The target, a DUF4224 domain-containing protein from Pseudomonadota: MSIFLDDDDVARLAGTKIKSRQVAQLRIMGILFYINAAGRPVVPRSAVEGNNQPLNQDQSWTPNVLKHG

The starting antibody Fv, numbered sequentially along each chain: VH: QVQLQQSGPRLVRPSQTLSLTCAISGDSVSRLFAASSWIRQSPSRGLEWLGRTSYKLEWKNDYAVSVKSRITVNPDTSRNQFTLQLNSVTPEDTALYYCARAGETPGVIDLNLLHYWGQGTLVTVSS VL: QSALTQPASVSGSPGQSITISCTGTSSDIDDYNLVNWYQQHPDKAPKVLLYENSFRASGVSSRFSGSKSGNTASLTISGLQAEDQADYHCSSPTDSGTIVFGGGTKLTVL

The two are predicted to dock like this:
């Protein structure tokens, strides 16, 4: 299981397959994400699941939906 | 706060390799999705993005087609810096060179947003 | 050659509003891609002005606004001030994972 949602999961989550509208919708939902080289949103699985699954990276980046901030 | 400091020679002879270094303070060169890019500027071409290195699950490089055969951008995690190497330069490579880093907008790191810029290095390619 | 077309120069008087356009092919600037804008004063590096077509970077005055329709992104500066005299650059990602800039616009405040 990838640590990032696949394209179909992102499209289902955002309700559209259009990348710029996905970005806009993810911001409205308060879901933290990255934007890749092609301008597509990349969503960590932890951003939409519980906070018991830390990212496997050097730097902890916690989505706003999981933190009040 | 993130700051970028450039270094490297200002005069390079034709056919040699142009090498520049960009030192990062206030952030890690390996921060997820925070791309490290090189851009150059000349009166004839304006701003021209040359390439980048970025870390996701591994290091990945992307290069502009115009320089792809001659360019390498490398991270140096031990010194927290990244470098530009441009091989086989000609006088057409004379330009003001900038390094830049992606930065954080609220809730998003956008690999394509050139948020932090170095001070610029004017490189002249001449005999 | 730049894939994004900007006017080479624009001028206005203090207090006026001006608009700088950035037009690309359908694959570079359309409803799907997000355009960034940079301001560059003489002898300085560019700095982020707007991102995602219209969001202002931290510290950017609300006199700066952005929009996008079809293949054209627009930067509008209202209440023009002398310190707005600078070069303005747009950029967009491409489908191949590169970045393209517009040719740049020199704004002169008369």
């Amino acid at each position: 299981m990838s640590i990032f949602l696949d394209d179909d999961d992102v499209a289902r989550l955002a309700g559209t397959k259009i990348k710029s509208r996905q970005v806009a919708q993810l911001r409205i939902m308060g879901i933290l994400f990255y934007i890749n080289a092609a301008g597509r949103p990349v969503v960590p699985r932890s951003a939409v699941e519980g906070n018991n699954q830390p990212l496997n990276q050097d730097q902890s980046w916690t989505p706003n939906v999981l933190k009040h901030g | 706060q993130v700051q970028l400091q450039q270094s490297g020679p200002r005069l390079v002879r034709p056919s040699q390799t142009l090498s520049l270094t960009c030192a990062i303070s206030g952030d890690s060169v390996s921060r997820l999705f925070a791309a490290s890019s090189w851009i150059r500027q000349s009166p004839s071409r304006g701003l021209e993005w040359l390439g980048r290195t970025s870390y996701k699950l591994e290091w990945k490089n992307d290069y502009a087609v115009s320089v792809k055969s001659r360019i390498t951008v490398n991270p140096d995690t031990s010194r927290n810096q990244f470098t530009l190497q441009l091989n086989s330069v000609t006088p057409e490579d004379t330009a003001l060179y900038y390094c830049a880093r992606a930065g954080e907008t609220p809730g998003v790191i956008d690999l394509n947003l050139l948020h932090y810029w170095g001070q610029g290095t004017l490189v002249t390619v001449s005999s | 050659q730049s894939a994004l077309t900007q006017p080479a120069s624009v001028s206005g008087s203090p207090g006026q509003s001006i608009t700088i356009s950035c037009t690309g092919t359908s694959s570079d600037i359309d409803d799907y891609n997000l355009v960034n804008w940079y301001q560059q004063h003489p002898d300085k590096a560019p700095k982020v002005l707007l991102y995602e077509n219209s969001f202002r970077a931290s510290g950017v005055s609300s006199r700066f606004s952005g929009s996008k329709s079809g293949n054209t992104a627009s930067l509008t500066i209202s209440g023009l001030q002398a310190e707005d005299q600078a070069d303005y650059h747009c950029s967009s990602p491409t489908d191949s994972g590169t970045i393209v800039f517009g040719g740049g616009t020199k704004l002169t405040v008369l």

The site spans a target strand, Phe33 to Asn36, the loop after it, and a helix bearing Lys19 and Arg27. Heavy-chain CDR-H3 lies along the strand, while the light chain meets the helix. All structures and binding outcomes here are computed, and none is measured. Each candidate modifies the running best, initially the starting design, and is compared with it.

Candidate 1 puts isoleucine in place of heavy-chain Leu32 and valine in place of heavy-chain Asp110, which rest against target Tyr34 and Ile35 respectively. In which direction does affinity shift?

Result: Downward; predicted affinity drops sharply. No reliable binding pose emerges, and the effects of the two substitutions cannot be separated.

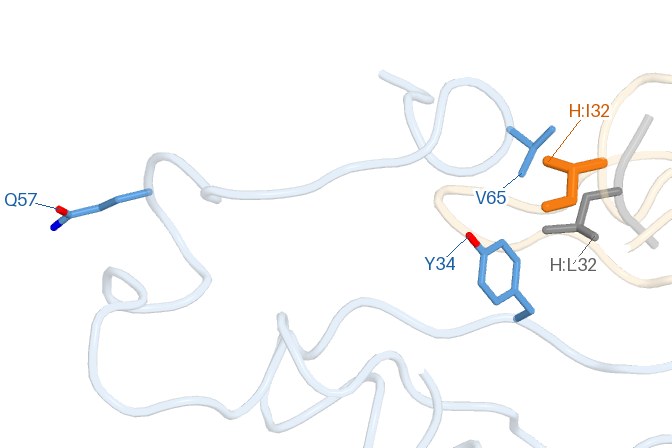
Isoleucine in place of heavy-chain Leu32 near target Tyr34, with the old side chain gray, the new one orange and target residues blue. Each close-up shows one of several predicted models, with close polar atoms joined by dashes; only those that persist from model to model count as bonds in the text.

Candidate 2 has glutamate in place of heavy-chain Tyr55, which makes no stable contact, and leucine in place of light-chain Asp95, which forms a salt bridge with target Lys19. What happens to binding?

Result: It is predicted to stay put, and the running best stands. Leu95 only grazes Lys19, and light-chain Phe55 leaves target Arg27. However, light-chain Asp30 now pairs with Lys19, plausibly making up for the missing charge.

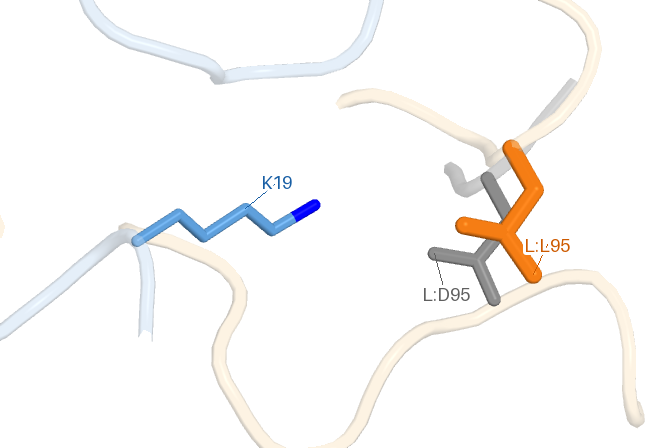
Leucine in place of light-chain Asp95, with target Lys19.

Candidate 3 carries tryptophan in place of heavy-chain Thr105, which hydrogen-bonds to target Arg27, and lysine in place of light-chain Asp95, the partner of target Lys19. What is the expected affinity change?

Result: A predicted decrease. Both interactions go, the pose moves, and CDR-H1 loses packing on target Tyr34, Asn36 and Val42, although light-chain Asp30 again picks up Lys19. The lost hydrogen bond or repulsion between the lysines could be responsible.

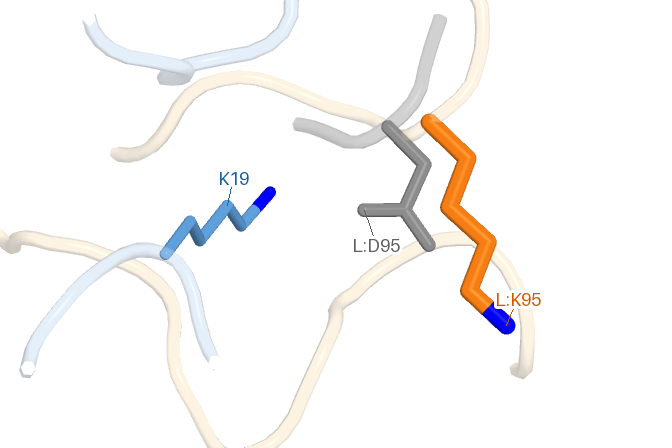
Lysine in place of light-chain Asp95, with target Lys19.

Candidate 4 puts serine in place of heavy-chain Asp110, threonine in place of heavy-chain Leu111 and arginine in place of light-chain Glu52. The original heavy-chain pair lies along target Ile35 to Ala37, and Glu52 forms a salt bridge with target Arg27. What does this do to affinity?

Result: It lowers predicted affinity greatly, leaving no dependable pose. Arginine facing arginine is a plausible cause, but it is not tested alone.

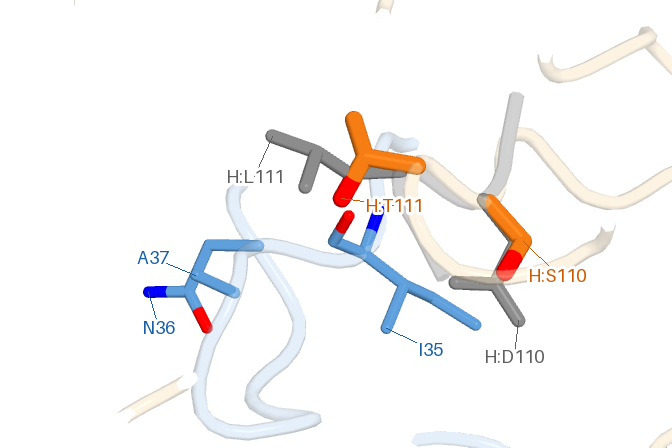
Serine and threonine in place of heavy-chain Asp110 and Leu111, laid onto the earlier pose beside target Ile35, Asn36 and Ala37.

Candidate 5 has alanine in place of light-chain Tyr32, which contacts target Ile18, Lys19 and Ser20, and tryptophan in place of light-chain Thr94, which brushes target Ala37 and Ala38. Gain, loss, or wash?

Result: A predicted loss. Ala32 keeps only Lys19, and CDR-H1 packing thins, despite a new salt bridge from light-chain Asp31 to target Arg21. Alanine may be too small to reach Ile18, though the tryptophan could also contribute.

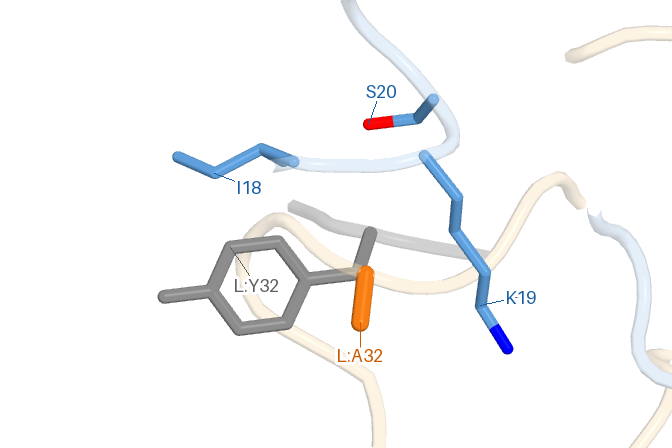
Alanine in place of light-chain Tyr32, with target Ile18, Lys19 and Ser20.

Candidate 6 carries glycine in place of heavy-chain Phe33, which nestles among target Phe4, Tyr34, Asn36 and Val42, and valine in place of light-chain Gly97, which skims target Ala37 and Ala38. Which way does affinity move?

Result: Steeply downward in the prediction, with no settled pose. Removing the ring probably empties a largely hydrophobic patch, while valine may also crowd its own loop.

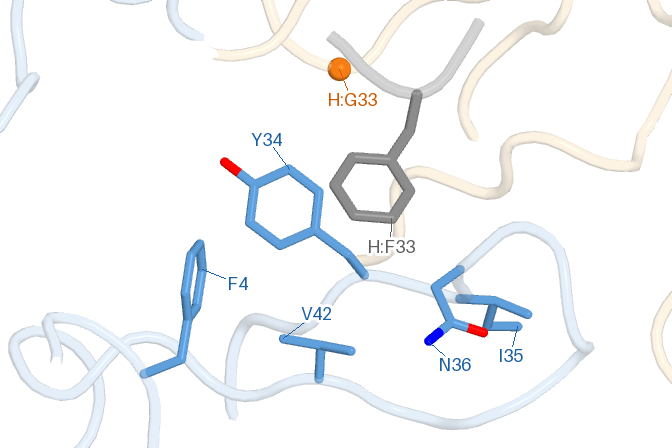
Glycine in place of heavy-chain Phe33, with target Phe4, Tyr34, Asn36 and Val42.

Candidate 7 puts tryptophan in place of light-chain Asn33, which hydrogen-bonds to target Lys19. What happens to binding?

Result: It is predicted to go down. The hydrogen bond disappears, Trp33 merely grazes target Ser20, and the antibody shifts, giving up some CDR-H1 packing. A small polar side chain seems better suited to the lysine than a bulky ring.

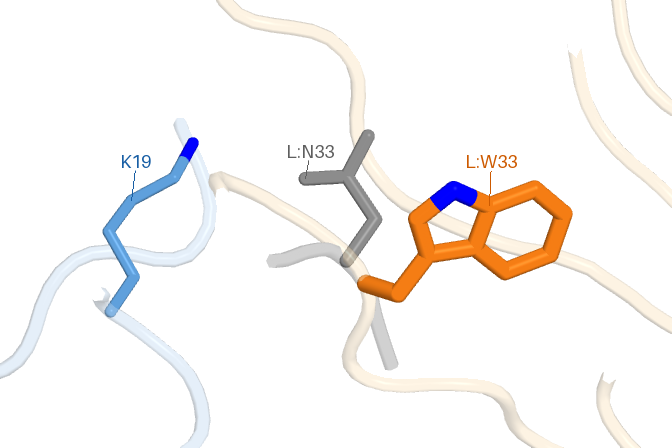
Tryptophan in place of light-chain Asn33, with target Lys19.

Candidate 8 has glutamine in place of light-chain Pro93, which lightly touches target Ala37 and Gly39. What change in affinity is expected?

Result: A computed decrease. Gln93 settles against target Ala38 and Gly39, but CDR-H1 loses contacts with target Tyr34, Asn36 and Val42. The local gain apparently fails to repay the loss elsewhere.

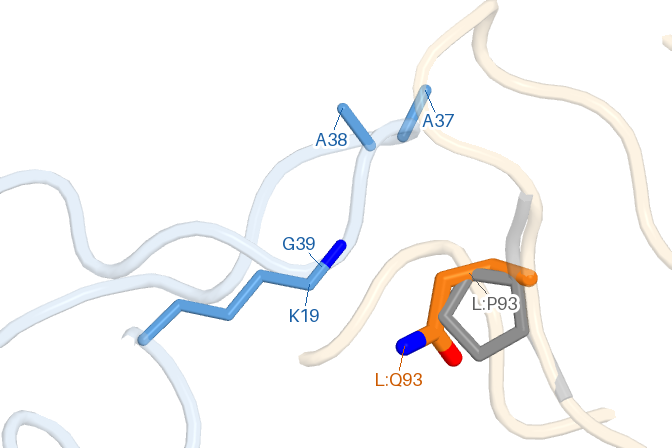
Glutamine in place of light-chain Pro93 near target Ala37 to Gly39, with the old binder laid onto the new pose.

Candidate 9 carries tryptophan in place of heavy-chain Asp110 and aspartate in place of heavy-chain Leu111. Asp110 leans on target Ile35, while Leu111 bonds to that residue's backbone and covers target Asn36 and Ala37. What does this do to affinity?

Result: It lowers modelled affinity severely, and the antibody cannot be placed with confidence. Added bulk or a partly buried charge might disrupt the pairing with the strand.

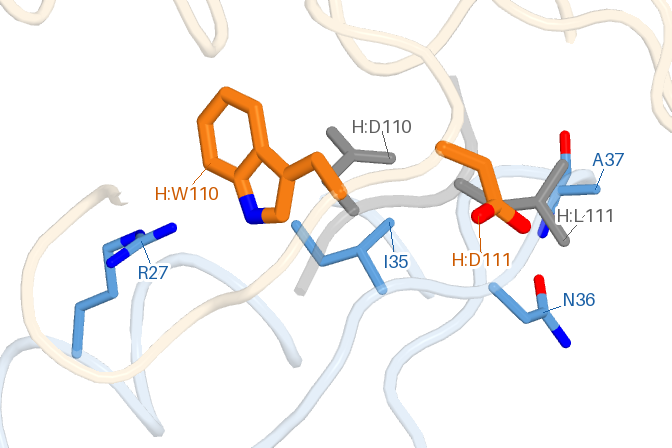
Tryptophan and aspartate in place of heavy-chain Asp110 and Leu111, with target Arg27 and Ile35 to Ala37.

Candidate 10 puts valine in place of heavy-chain Leu32, which rests on target Tyr34, and asparagine in place of heavy-chain Gly107, which brushes target Leu32, Phe33 and Asn64. Gain, loss, or wash?

Result: A predicted gain, and both substitutions enter the running best. Val32 keeps Tyr34, though heavy-chain Phe33 loses target Phe4. Asn107 lies against target Leu32, and both it and heavy-chain Ile109 form backbone hydrogen bonds with target Phe33. Longer pairing along the strand is the likely benefit, but neither substitution is isolated.

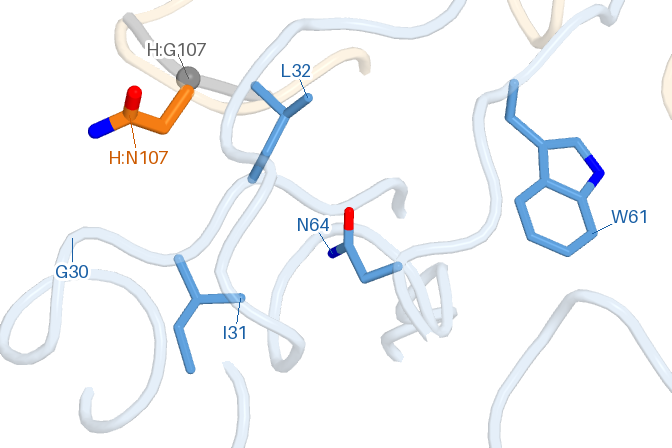
Asparagine in place of heavy-chain Gly107, with target Gly30, Ile31 and Leu32.

Candidate 11 has leucine in place of heavy-chain Arg52, which lies against target Ala37. In which direction does affinity shift?

Result: Downward; affinity is expected to drop. Leu52 finds no lasting contact, the pose changes, and light-chain Phe55 leaves target Arg27. Leucine probably lacks the reach of arginine.

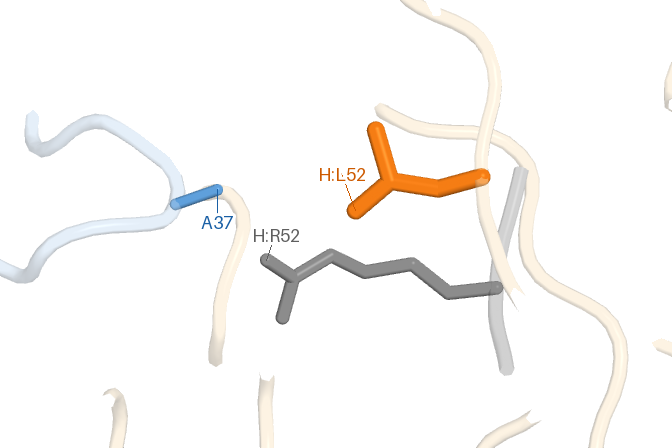
Leucine in place of heavy-chain Arg52, with target Ala37.

Candidate 12 alters the heavy chain with methionine in place of Phe33, lysine in place of Tyr55 and tyrosine in place of Val108. Phe33 touches target Tyr34 to Asn36 and Val42, Tyr55 has no regular partner, and Val108 sits among target Arg27, Phe33 and Ile35. What happens to binding?

Result: It is predicted to fall a long way, with no trustworthy pose. Losing the ring at 33 or overfilling the space at 108 could explain it.

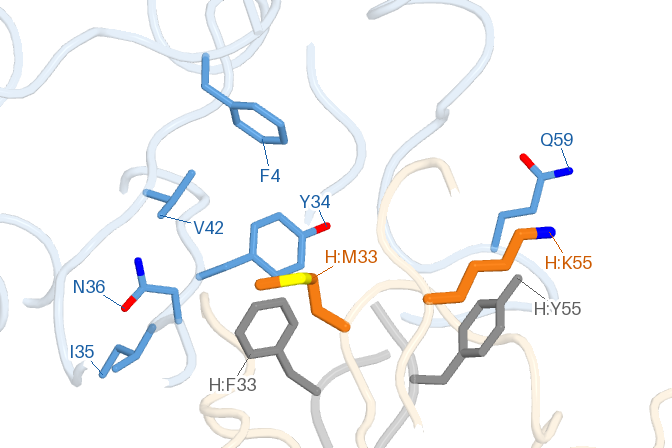
Methionine and lysine in place of heavy-chain Phe33 and Tyr55, with target Phe4, Tyr34, Asn36 and Val42.

Candidate 13 carries only tryptophan in place of heavy-chain Val108, amid target Arg27, Phe33 and Ile35. What is the expected affinity change?

Result: A large predicted decrease. This substitution alone leaves the pose uncertain. The space between helix and strand seems too tight for a large aromatic, which would also fit the tyrosine in candidate 12.

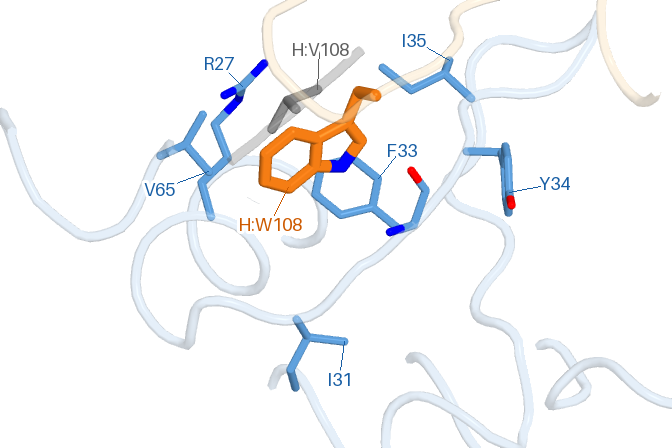
Tryptophan in place of heavy-chain Val108, with target Arg27, Phe33 and Ile35.

Candidate 14 puts glutamine in place of heavy-chain Thr105, a hydrogen-bond partner of target Arg27. What does this do to affinity?

Result: It lowers predicted affinity. Gln105 makes only glancing contact with Arg27. Since tryptophan also loses the bond, threonine's short side chain probably holds its hydroxyl at a distance that longer replacements cannot match.

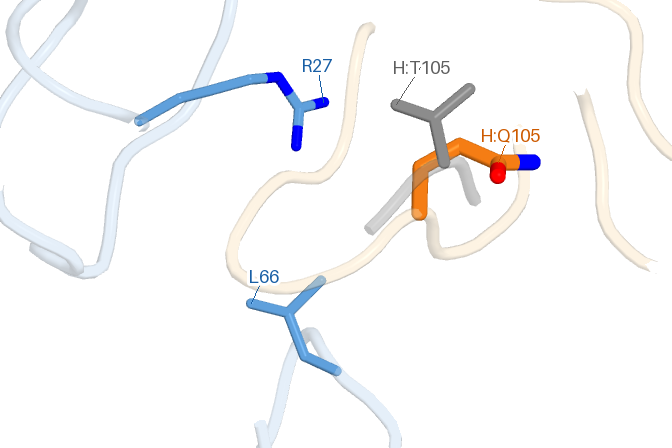
Glutamine in place of heavy-chain Thr105, with target Arg27 and Leu66.

Candidate 15 has aspartate in place of light-chain Tyr32, which rests against target Ile18 and Lys19. Gain, loss, or wash?

Result: A predicted gain, carried into the running best. Asp32 retains the packing, hydrogen-bonds to the Lys19 backbone, and bonds through its own backbone to target Ser20. Light-chain Asp30 also gains a salt bridge with Lys19. A compact acid plausibly suits this positively charged spot, offering polar interactions that alanine's side chain cannot.

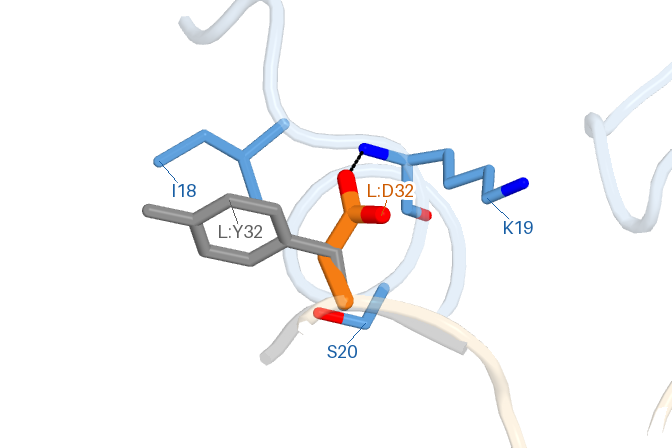
Aspartate in place of light-chain Tyr32, with target Ile18, Lys19 and Ser20.

Candidate 16 alters the heavy chain with leucine in place of Val32, glycine in place of Pro106 and glutamine in place of Leu111. Val32 touches target Tyr34, the Pro106 backbone bonds to target Arg27, and Leu111 lines target Ile35 to Ala37. Which way does affinity move?

Result: Upward; predicted affinity rises, and all three join the running best. The restored leucine keeps Tyr34. Gly106 gives up the Arg27 bond, but the heavy-chain Thr105 backbone supplies one, and heavy-chain Asn107 bonds to the backbone of target Gly30. Gln111 preserves the old contacts and adds a hydrogen bond to the Ala37 backbone. A more flexible loop and the new amide may both help, though their shares are unknown.

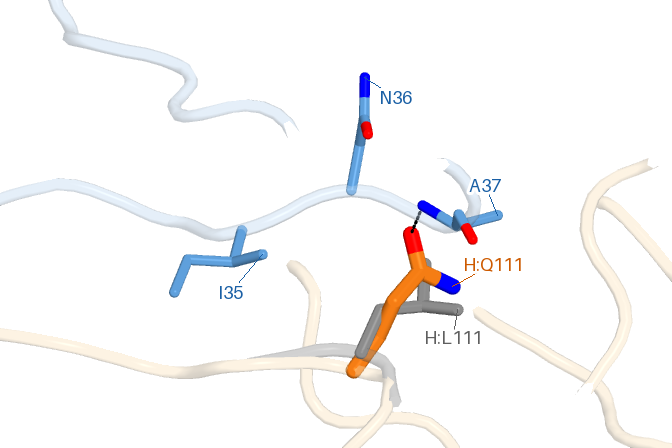
Glutamine in place of heavy-chain Leu111, with target Ile35, Asn36 and Ala37.

Candidate 17 carries histidine in place of light-chain Asp32, which engages target Ile18 and Lys19, and tryptophan in place of light-chain Thr94, at the fringe of target Ala37 and Ala38. What happens to binding?

Result: It is expected to go down. His32 only skims target Lys19 and Ser20, Trp94 has no stable partner, and light-chain Asp30 and Asn33 both release Lys19. That loosened polar network is a plausible cause, but Trp94, also present in candidate 5, may share responsibility.

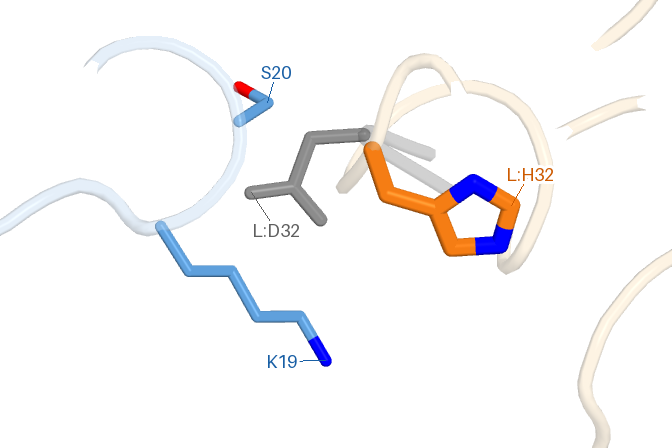
Histidine in place of light-chain Asp32 near target Lys19 and Ser20, with the old binder laid onto the new pose.

Candidate 18 alters the heavy chain with leucine in place of Arg52, asparagine in place of Val108 and tryptophan in place of Ile109. Arg52 touches target Ala37, Val108 sits among target Arg27, Phe33 and Ile35, and Ile109 pairs with the strand while resting on target Tyr34. What is the expected affinity change?

Result: A large predicted decrease. Trp109 keeps the old contacts, but Leu52 loses Ala37, and Asn108 bonds to Arg27 while giving up Ile35. Heavy-chain Thr105 and Asn107 also lose hydrogen bonds. Leu52 is unfavorable alone, and a disturbed CDR-H3 probably adds to the cost.

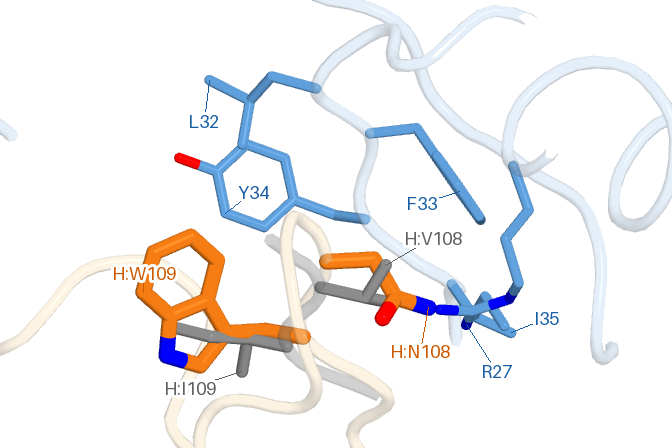
Asparagine and tryptophan in place of heavy-chain Val108 and Ile109 near target Arg27 and Leu32 to Ile35, with the old binder laid onto the new pose.

The overall best is candidate 16, predicted to bind far better than the start: VH: QVQLQQSGPRLVRPSQTLSLTCAISGDSVSRLFAASSWIRQSPSRGLEWLGRTSYKLEWKNDYAVSVKSRITVNPDTSRNQFTLQLNSVTPEDTALYYCARAGETGNVIDQNLLHYWGQGTLVTVSS VL: QSALTQPASVSGSPGQSITISCTGTSSDIDDDNLVNWYQQHPDKAPKVLLYENSFRASGVSSRFSGSKSGNTASLTISGLQAEDQADYHCSSPTDSGTIVFGGGTKLTVL

It differs from the start by heavy-chain Gly106, Asn107 and Gln111 and light-chain Asp32, and its interface is modelled with confidence.

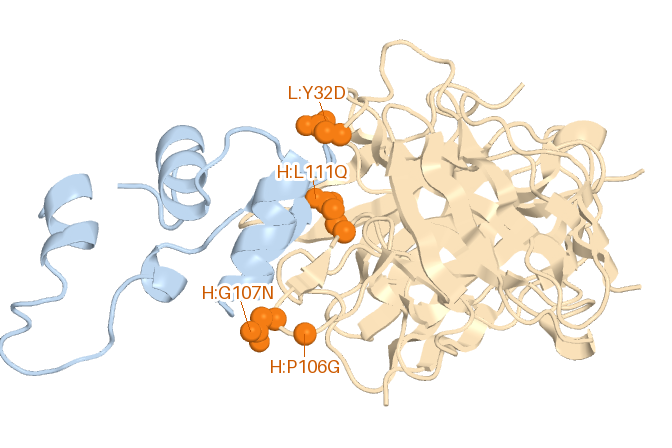
The whole final complex, with the target pale blue, the binder pale orange and side chains that differ from the start as orange spheres.

The predictions favor a binder whose CDR-H3 pairs backbone to backbone with target Phe33 and Ile35, here through heavy-chain positions 107, 109 and 111. In the best design, amide side chains at 107 and 111 also reach the target backbone at either end of the strand, although both arrive alongside other substitutions. Elsewhere on the heavy chain, the favored arrangement has a compact hydrophobic valine at 108, a short hydroxyl side chain at 105 facing target Arg27, a long arginine at 52 reaching target Ala37, and an aromatic ring at 33 beside target Tyr34.

On the light chain, the predictions favor small acidic and polar residues around target Lys19, namely Asp30, Asp32 and Asn33, with Glu52 retained opposite target Arg27. Light-chain Asp95 appears dispensable when Asp30 takes over. The predictions argue against large aromatics at heavy-chain 108 or light-chain 33, and against new contacts that cost CDR-H1 its packing. Less certainly, since the evidence comes from combined substitutions, they discourage replacing heavy-chain Asp110 or Phe33 and placing positive charges opposite target Lys19 or Arg27.